The antibody Fv in this run covered one face of the β-sheet of small ribosomal subunit protein bS6, along with an adjoining loop and part of a helix.

Target sequence: MAERRRYETTLIINAALEDQEIDAVVSKVTKYIEDNGGEVENIKNAGRRRLAYPINKKYNGCYVHIQFLASSEFQTIYNKFLILEDTILRHLNLDLPDAMIEYRKQRDLEAGKVSTEKVEEKS

Starting design: VH: QVQLKESGPGLVAPSQSLSITCTVSGFSLSDYVVHWVRQPPGKGLEWLGMMTDSGYTLYNSALKSRLSISKDNSKSQVFLKMNSLQTDDTAMYYCASEAQNVFYGMYYWGQGTSVTVSS VL: DIVMTQSPSSLAMSVGQKVTMNCKSSQSVPKLFDYMHLLAWYQQKPGQSPKLLIYFASIRASGVPDRFIGSGSGTDFTLTISSVEAEDLADYFCQQTDEEGVTFGGGTKVEIK

Computed backbone of the complex, before any changes:
Amino acid sequence: MAERRRYETTLIINAALEDQEIDAVVSKVTKYIEDNGGEVENIKNAGRRRLAYPINKKYNGCYVHIQFLASSEFQTIYNKFLILEDTILRHLNLDLPDAMIEYRKQRDLEAGKVSTEKVEEKS
Amino acid sequence: QVQLKESGPGLVAPSQSLSITCTVSGFSLSDYVVHWVRQPPGKGLEWLGMMTDSGYTLYNSALKSRLSISKDNSKSQVFLKMNSLQTDDTAMYYCASEAQNVFYGMYYWGQGTSVTVSS
Amino acid sequence: DIVMTQSPSSLAMSVGQKVTMNCKSSQSVPKLFDYMHLLAWYQQKPGQSPKLLIYFASIRASGVPDRFIGSGSGTDFTLTISSVEAEDLADYFCQQTDEEGVTFGGGTKVEIK
């Protein structure tokens, strides 16, 4: 069995779709992952957000995060699959190393943590 | 394979107009967000403007009155027009694009075309 | 208009040393989510077009080595090269995106001695 790695896909889905249609898009993606030997670990619908500029004449997108395990070989066919989905305006498919996952947990536990100030260096 | 290639006049006289064509291959231009960026010799990058897949445009506010971006999806071409050129418009001119899977960052870059504004 | 200020303007490092460069915006950089700031980093080697290294402040583009680390939030962002290589000789630019478009920083020149 090929070594599996943890990935996170962020989907920006056409926000003009009904919630049921958005759920169907998400289900289609998760089924594709599982049909190709992946394992979906978590799904988060982060809701509708305004885009910095319109995509396909849409000023808003619906953001969905999918964490899953899959082989690195899957990523090529997966990106092609996502590109062909008209209801997906943009997608971001990331290899999530354990250090990034731990960073997110620490940040969330430290509610209200502020950014670190930086000292500017000479020019 | 996605490729962008700029084609421009090379040398332009002051007060004249610049026209540069960005030809895209490997993907449909209707799926791309295309940016124009310039770089004067030995200096940093300056964003000129952008056109989204649907034709929405934004321009650098300092240059807006002199810029026009358009495209022809059937020819896979994006066009930059800049009016009233002066010597400080001498630069390397790039087109660059975002992708569906890499966005709010310019992932694909052309090799650039040099434009010299000289009397 | 937002201003993106990079520091230092130049630096010289030996192979294997840690390189840290900063990008500061005059206004908070927009974000899609709690942590996905619309901030990118580019590498430009001599005579070449820019190459995207980092987007969303901390996400490496495909093929970018693990030694390139983006961090920061709000107005203060950092690109770190954890152990610099000879091939990292380049100019480095940060970039933000907002509803008015794109703004680049002035750049940091990294030399390898």

The structures were predicted, and every effect described rests on a model's assessment of the interface, with nothing measured. Numbering is sequential along each chain. Antibody residues are marked heavy or light, and unmarked residues belong to the target.

At the start, heavy V33, M50, T52, Y56 and Y104 surrounded the target's loop residue Y53. Heavy F103 lay against I12, R90 and L92 on the sheet, while the light chain covered the strands around Y63 and reached the helix.

## Mutant 1: CDR-H3 and CDR-L2

E to D at heavy position 98, N to K at heavy 101 and F to Y at light 56 together ranked worse than the start. The original residues had hydrogen-bonded to Y53, rested on H91 and covered L92, respectively. The mutant could not be placed reliably, leaving the cause open.

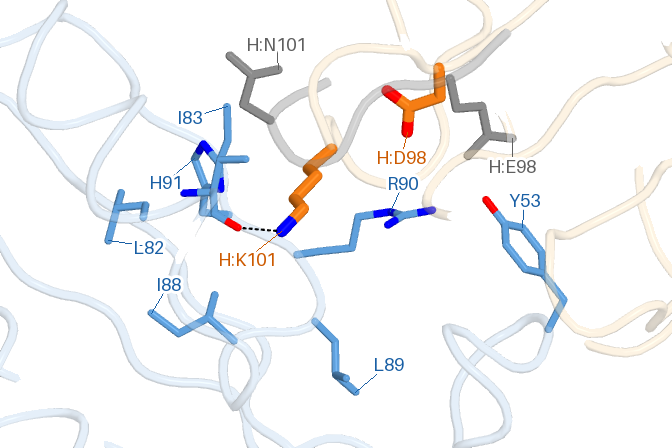
Replacements at heavy 98 and 101 near Y53, R90 and H91, with old side chains gray, new ones orange and target residues blue. The close-ups each come from a single predicted structure, whose polar contacts are dashed; the discussion ignores those that don't recur across predictions.

## Mutant 2: two heavy tyrosines

With Y to M at heavy positions 56 and 104, plus N to L at heavy 101, predicted binding was weaker. Both rings had lain against Y53, and flexible methionines may have enclosed it less well, though no dependable pose emerged to show this.

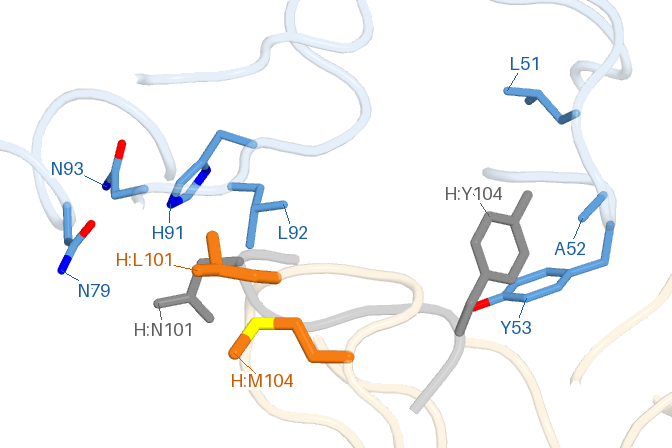
Replacements at heavy 101 and 104, with A52, Y53 and H91.

## Mutant 3: heavy 98

On its own, E to D at heavy position 98 gave a predicted loss. Aspartate is a methylene shorter and may have missed the hydrogen bond to Y53 in this setting, but its placement was uncertain.

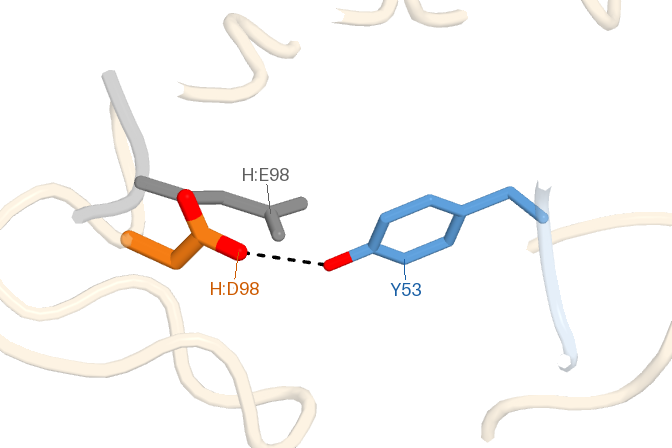
E to D at heavy position 98, beside Y53.

## Mutant 4: added hydroxyls

The modelled interface deteriorated with V to S at heavy position 102 and F to Y at light 56. The valine had grazed H91, and the phenylalanine had covered L92. Burying hydroxyls there could be costly, although no trustworthy structure supported that inference.

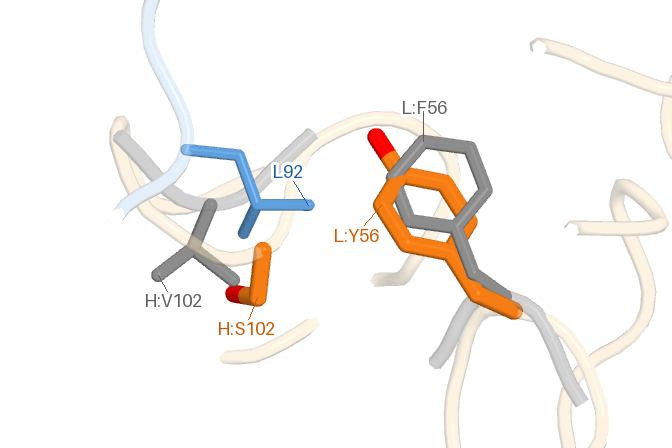
Replacements at light 56 and heavy 102, with L92.

## Mutant 5: CDR-L1

L to N at light position 32 with Y to H at light 35 was less likely to bind, by the model. The leucine had met Y63, and the tyrosine had lain along R104 and R107. Reduced hydrophobic surface was a plausible cause, but the new pose was unresolved.

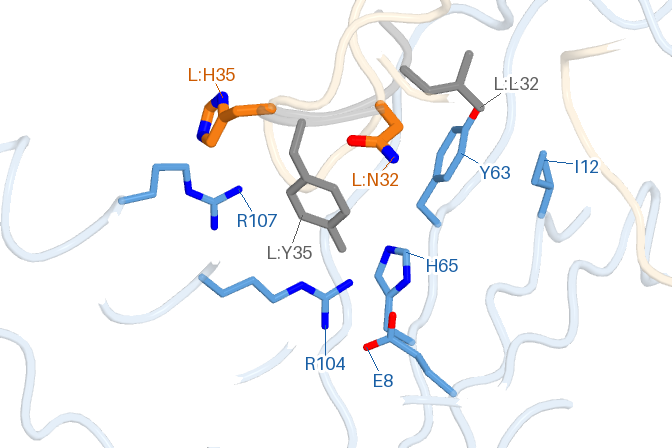
Replacements at light 32 and 35, with Y63, R104 and R107.

## Mutant 6: CDR-H2 and CDR-L2

D to N at heavy position 53 and F to L at light 56 left the ranking about level and were not kept. The neutral asparagine still hydrogen-bonded to N56, while the salt bridge to R90 passed to heavy E98, perhaps compensating. The leucine only brushed L92, and hydrogen bonds to the backbones of H91 and A52 disappeared.

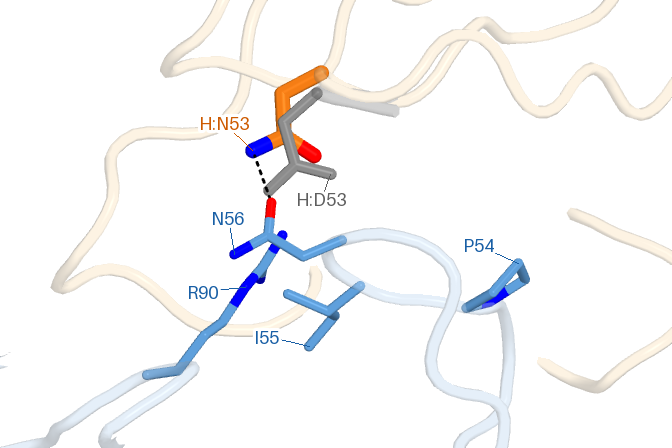
D to N at heavy position 53, with N56 and R90.

## Mutant 7: CDR-H3 and light framework

A to L at heavy position 99 and Y to D at light 55 weakened predicted binding. Extra bulk near R90 or a charge replacing the ring on L92 could have been responsible; the model settled on no clear arrangement.

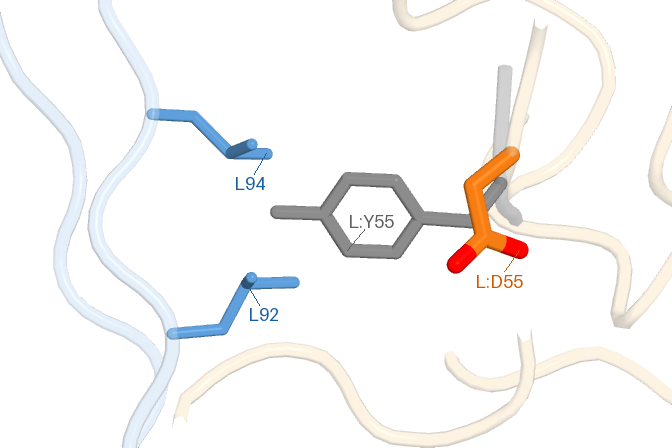
Y to D at light position 55, with L92 and L94.

## Mutant 8: loop and sheet contacts

This mutant combined V to I at heavy position 33, V to T at heavy 102, Y to N at heavy 104 and Y to W at light 55, and ranked worse. Residues facing Y53, H91 and L92 changed together, and the uncertain pose could not separate their effects.

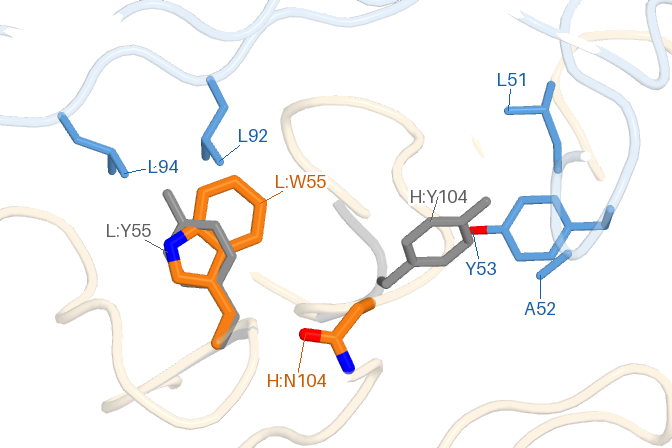
Replacements at heavy 104 and light 55, laid onto the earlier pose, with A52, Y53 and L92.

## Mutant 9: around R90

With D to E at heavy position 53 and A to S at heavy 99, the modelled interface improved, making this the current lead. The glutamate kept the R90 salt bridge but lacked the hydrogen bond to the N56 backbone. Serine, like alanine, only skimmed R90. These contacts did not explain the gain.

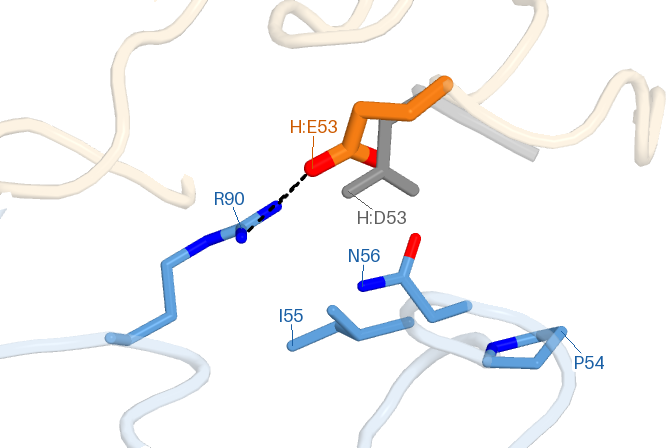
D to E at heavy position 53, with N56 and R90.

## Mutant 10: light 32

L to E at light position 32 brought a predicted gain and was carried forward. Leucine had rested against I12 and Y63. Glutamate stayed against Y63 and hydrogen-bonded to it and to the A52 backbone, suggesting that this spot could use a polar group. Elsewhere, heavy E53 bonded to the N56 backbone, while CDR-H3 lost contacts with H91 and its hydrogen bond to A52.

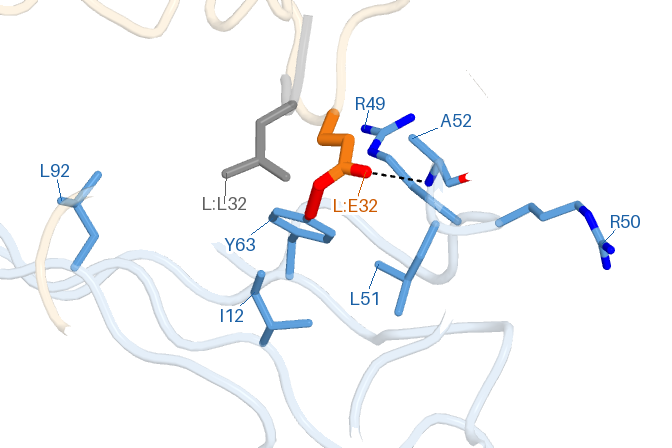
L to E at light position 32, with I12, A52 and Y63.

## Mutant 11: heavy 98 revisited

Made in the current lead, E to D at heavy position 98 ranked far worse. The glutamate had still been bonded to Y53, so shorter reach was again a possible cause, with no reliable pose to check.

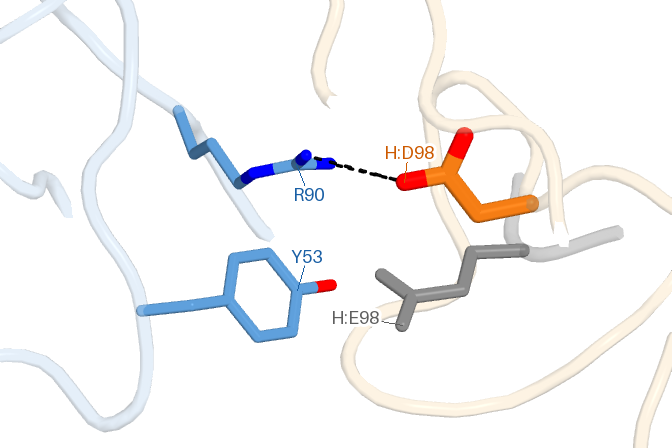
E to D at heavy position 98, with Y53 and R90.

## Mutant 12: hydrophobic residues in CDR-L1

E to I at light position 32, Y to W at light 35 and L to F at light 38 made predicted binding much stronger, and all entered the current lead. Isoleucine gave up the glutamate's hydrogen bonds but stayed on Y63. Tryptophan settled against H65 and R104, whereas the tyrosine had by then only grazed the helix. Light 38 traded a glancing contact with A52 for one with Y63.

The antibody also shifted: heavy Q100 and heavy N101 bonded to the backbones of H91 and N93, and light Y55 left L92. The broad indole may have helped by spanning sheet and helix, but no replacement was tested alone.

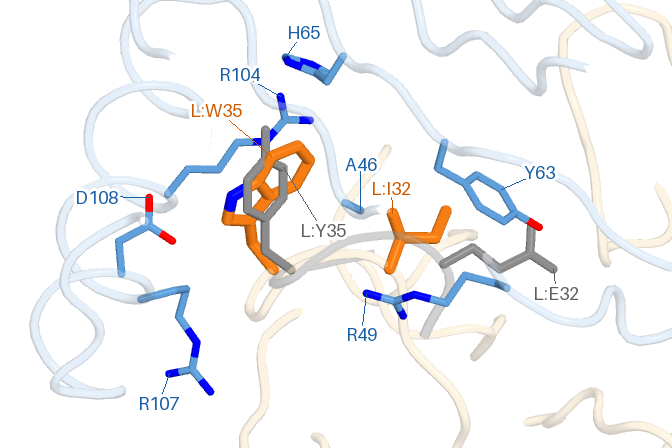
Replacements at light 32 and 35, with the old binder laid onto the new pose beside Y63, H65 and R104.

## Mutant 13: charges in CDR-H3

N to D at heavy position 101, Y to R at heavy 104, K to N at light 31 and I to L at light 59 produced a large predicted loss. The aspartate lacked the bond to the N93 backbone, and the arginine abandoned A52 and Y53. Light 31 lost its backbone bond to R49, while light 59 stayed on L94. Removing an aromatic wall beside Y53 probably contributed.

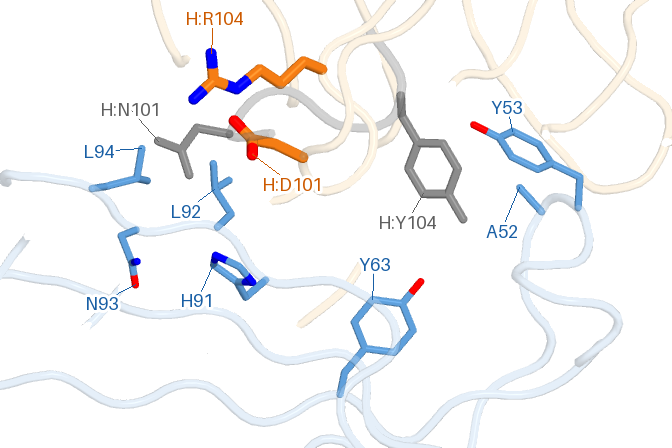
Replacements at heavy 101 and 104, with A52, Y53, L92 and N93.

## Mutant 14: acids and glycines

G to D at heavy position 55, E to D at heavy 98, G to A at heavy 105 and K to E at light 31 ranked better and became the current lead. Heavy D98 lost the Y53 hydrogen bond but kept an R90 salt bridge that the glutamate had acquired, which may explain why shortening was now tolerated. The other new residues made no persistent target contact, light 31 having lost its bond to R49. Nearby, light I32 gained packing against R49, and light F33 against Y63 and V64. Credit could not be assigned individually.

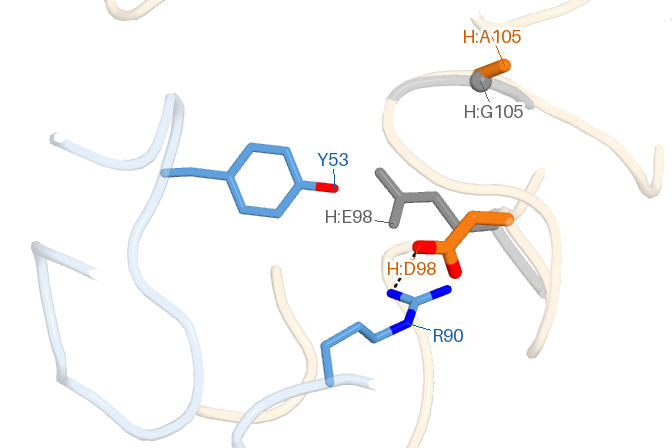
Replacements at heavy 98 and 105, with Y53 and R90.

## Mutant 15: heavy 54

After S to T at heavy position 54, predicted binding was essentially unchanged, and serine stayed. Threonine fitted more closely against N56 and K57, but added contact alone was evidently not enough.

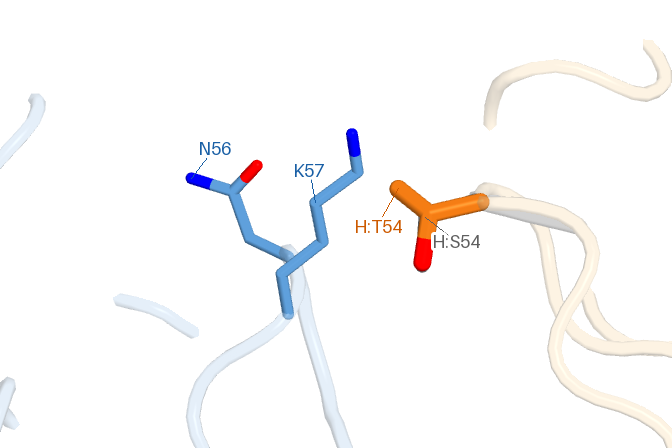
S to T at heavy position 54, with N56 and K57.

## Mutant 16: across both chains

With Y to V at heavy position 56, Q to Y at heavy 100, F to L at light 33 and S to K at light 58, the modelled interface deteriorated sharply. Valine kept P54 but lost Y53 and Y59, leucine lost Y63 and V64, and lysine lost M100. The new tyrosine contacted I83, R90 and H91 without the glutamine's backbone-mediated bonds, and heavy D98 lost its salt bridge. Shrinking two well-packed rings was a likely contributor.

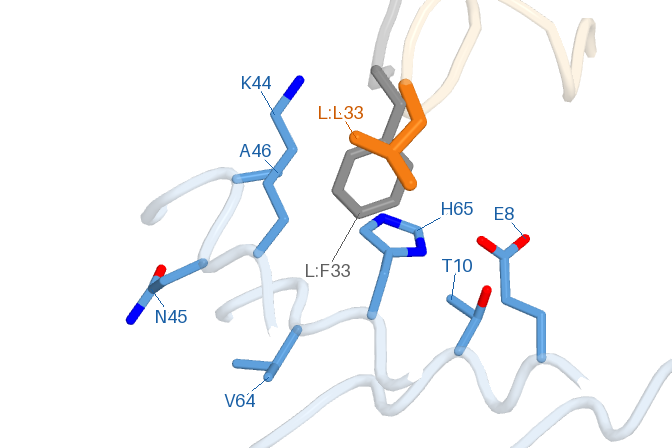
F to L at light position 33, with K44, A46, V64 and H65.

## What the target wanted

Mutant 14 was the best design, ranking far better than the start. It carried the new residues heavy E53, D55, D98, S99 and A105, and light E31, I32, W35 and F38.

Final design: VH: QVQLKESGPGLVAPSQSLSITCTVSGFSLSDYVVHWVRQPPGKGLEWLGMMTESDYTLYNSALKSRLSISKDNSKSQVFLKMNSLQTDDTAMYYCASDSQNVFYAMYYWGQGTSVTVSS VL: DIVMTQSPSSLAMSVGQKVTMNCKSSQSVPEIFDWMHFLAWYQQKPGQSPKLLIYFASIRASGVPDRFIGSGSGTDFTLTISSVEAEDLADYFCQQTDEEGVTFGGGTKVEIK

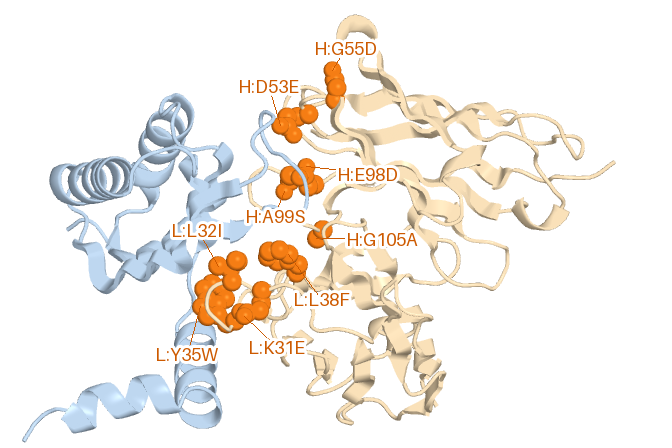
The final complex, with the target pale blue, the binder pale orange and side chains that differ from the start as orange spheres.

The predictions favored aromatic rings at heavy 56 and 104 around the target's Y53, and hydrophobic cover for the sheet from heavy F103, light F33 and light F56, although heavy 103 was never varied. They also favored tryptophan at light 35, between H65 and R104, in combination with light I32 and light F38. The preferred polar arrangement placed an acid against R90, with heavy Q100 and heavy N101 bonding to that strand's backbone.

They disfavored combinations that removed the rings around Y53 or put charges at heavy 101 and 104. Shortening heavy 98 fared badly alone, and was accepted only alongside other replacements, once that position also reached R90.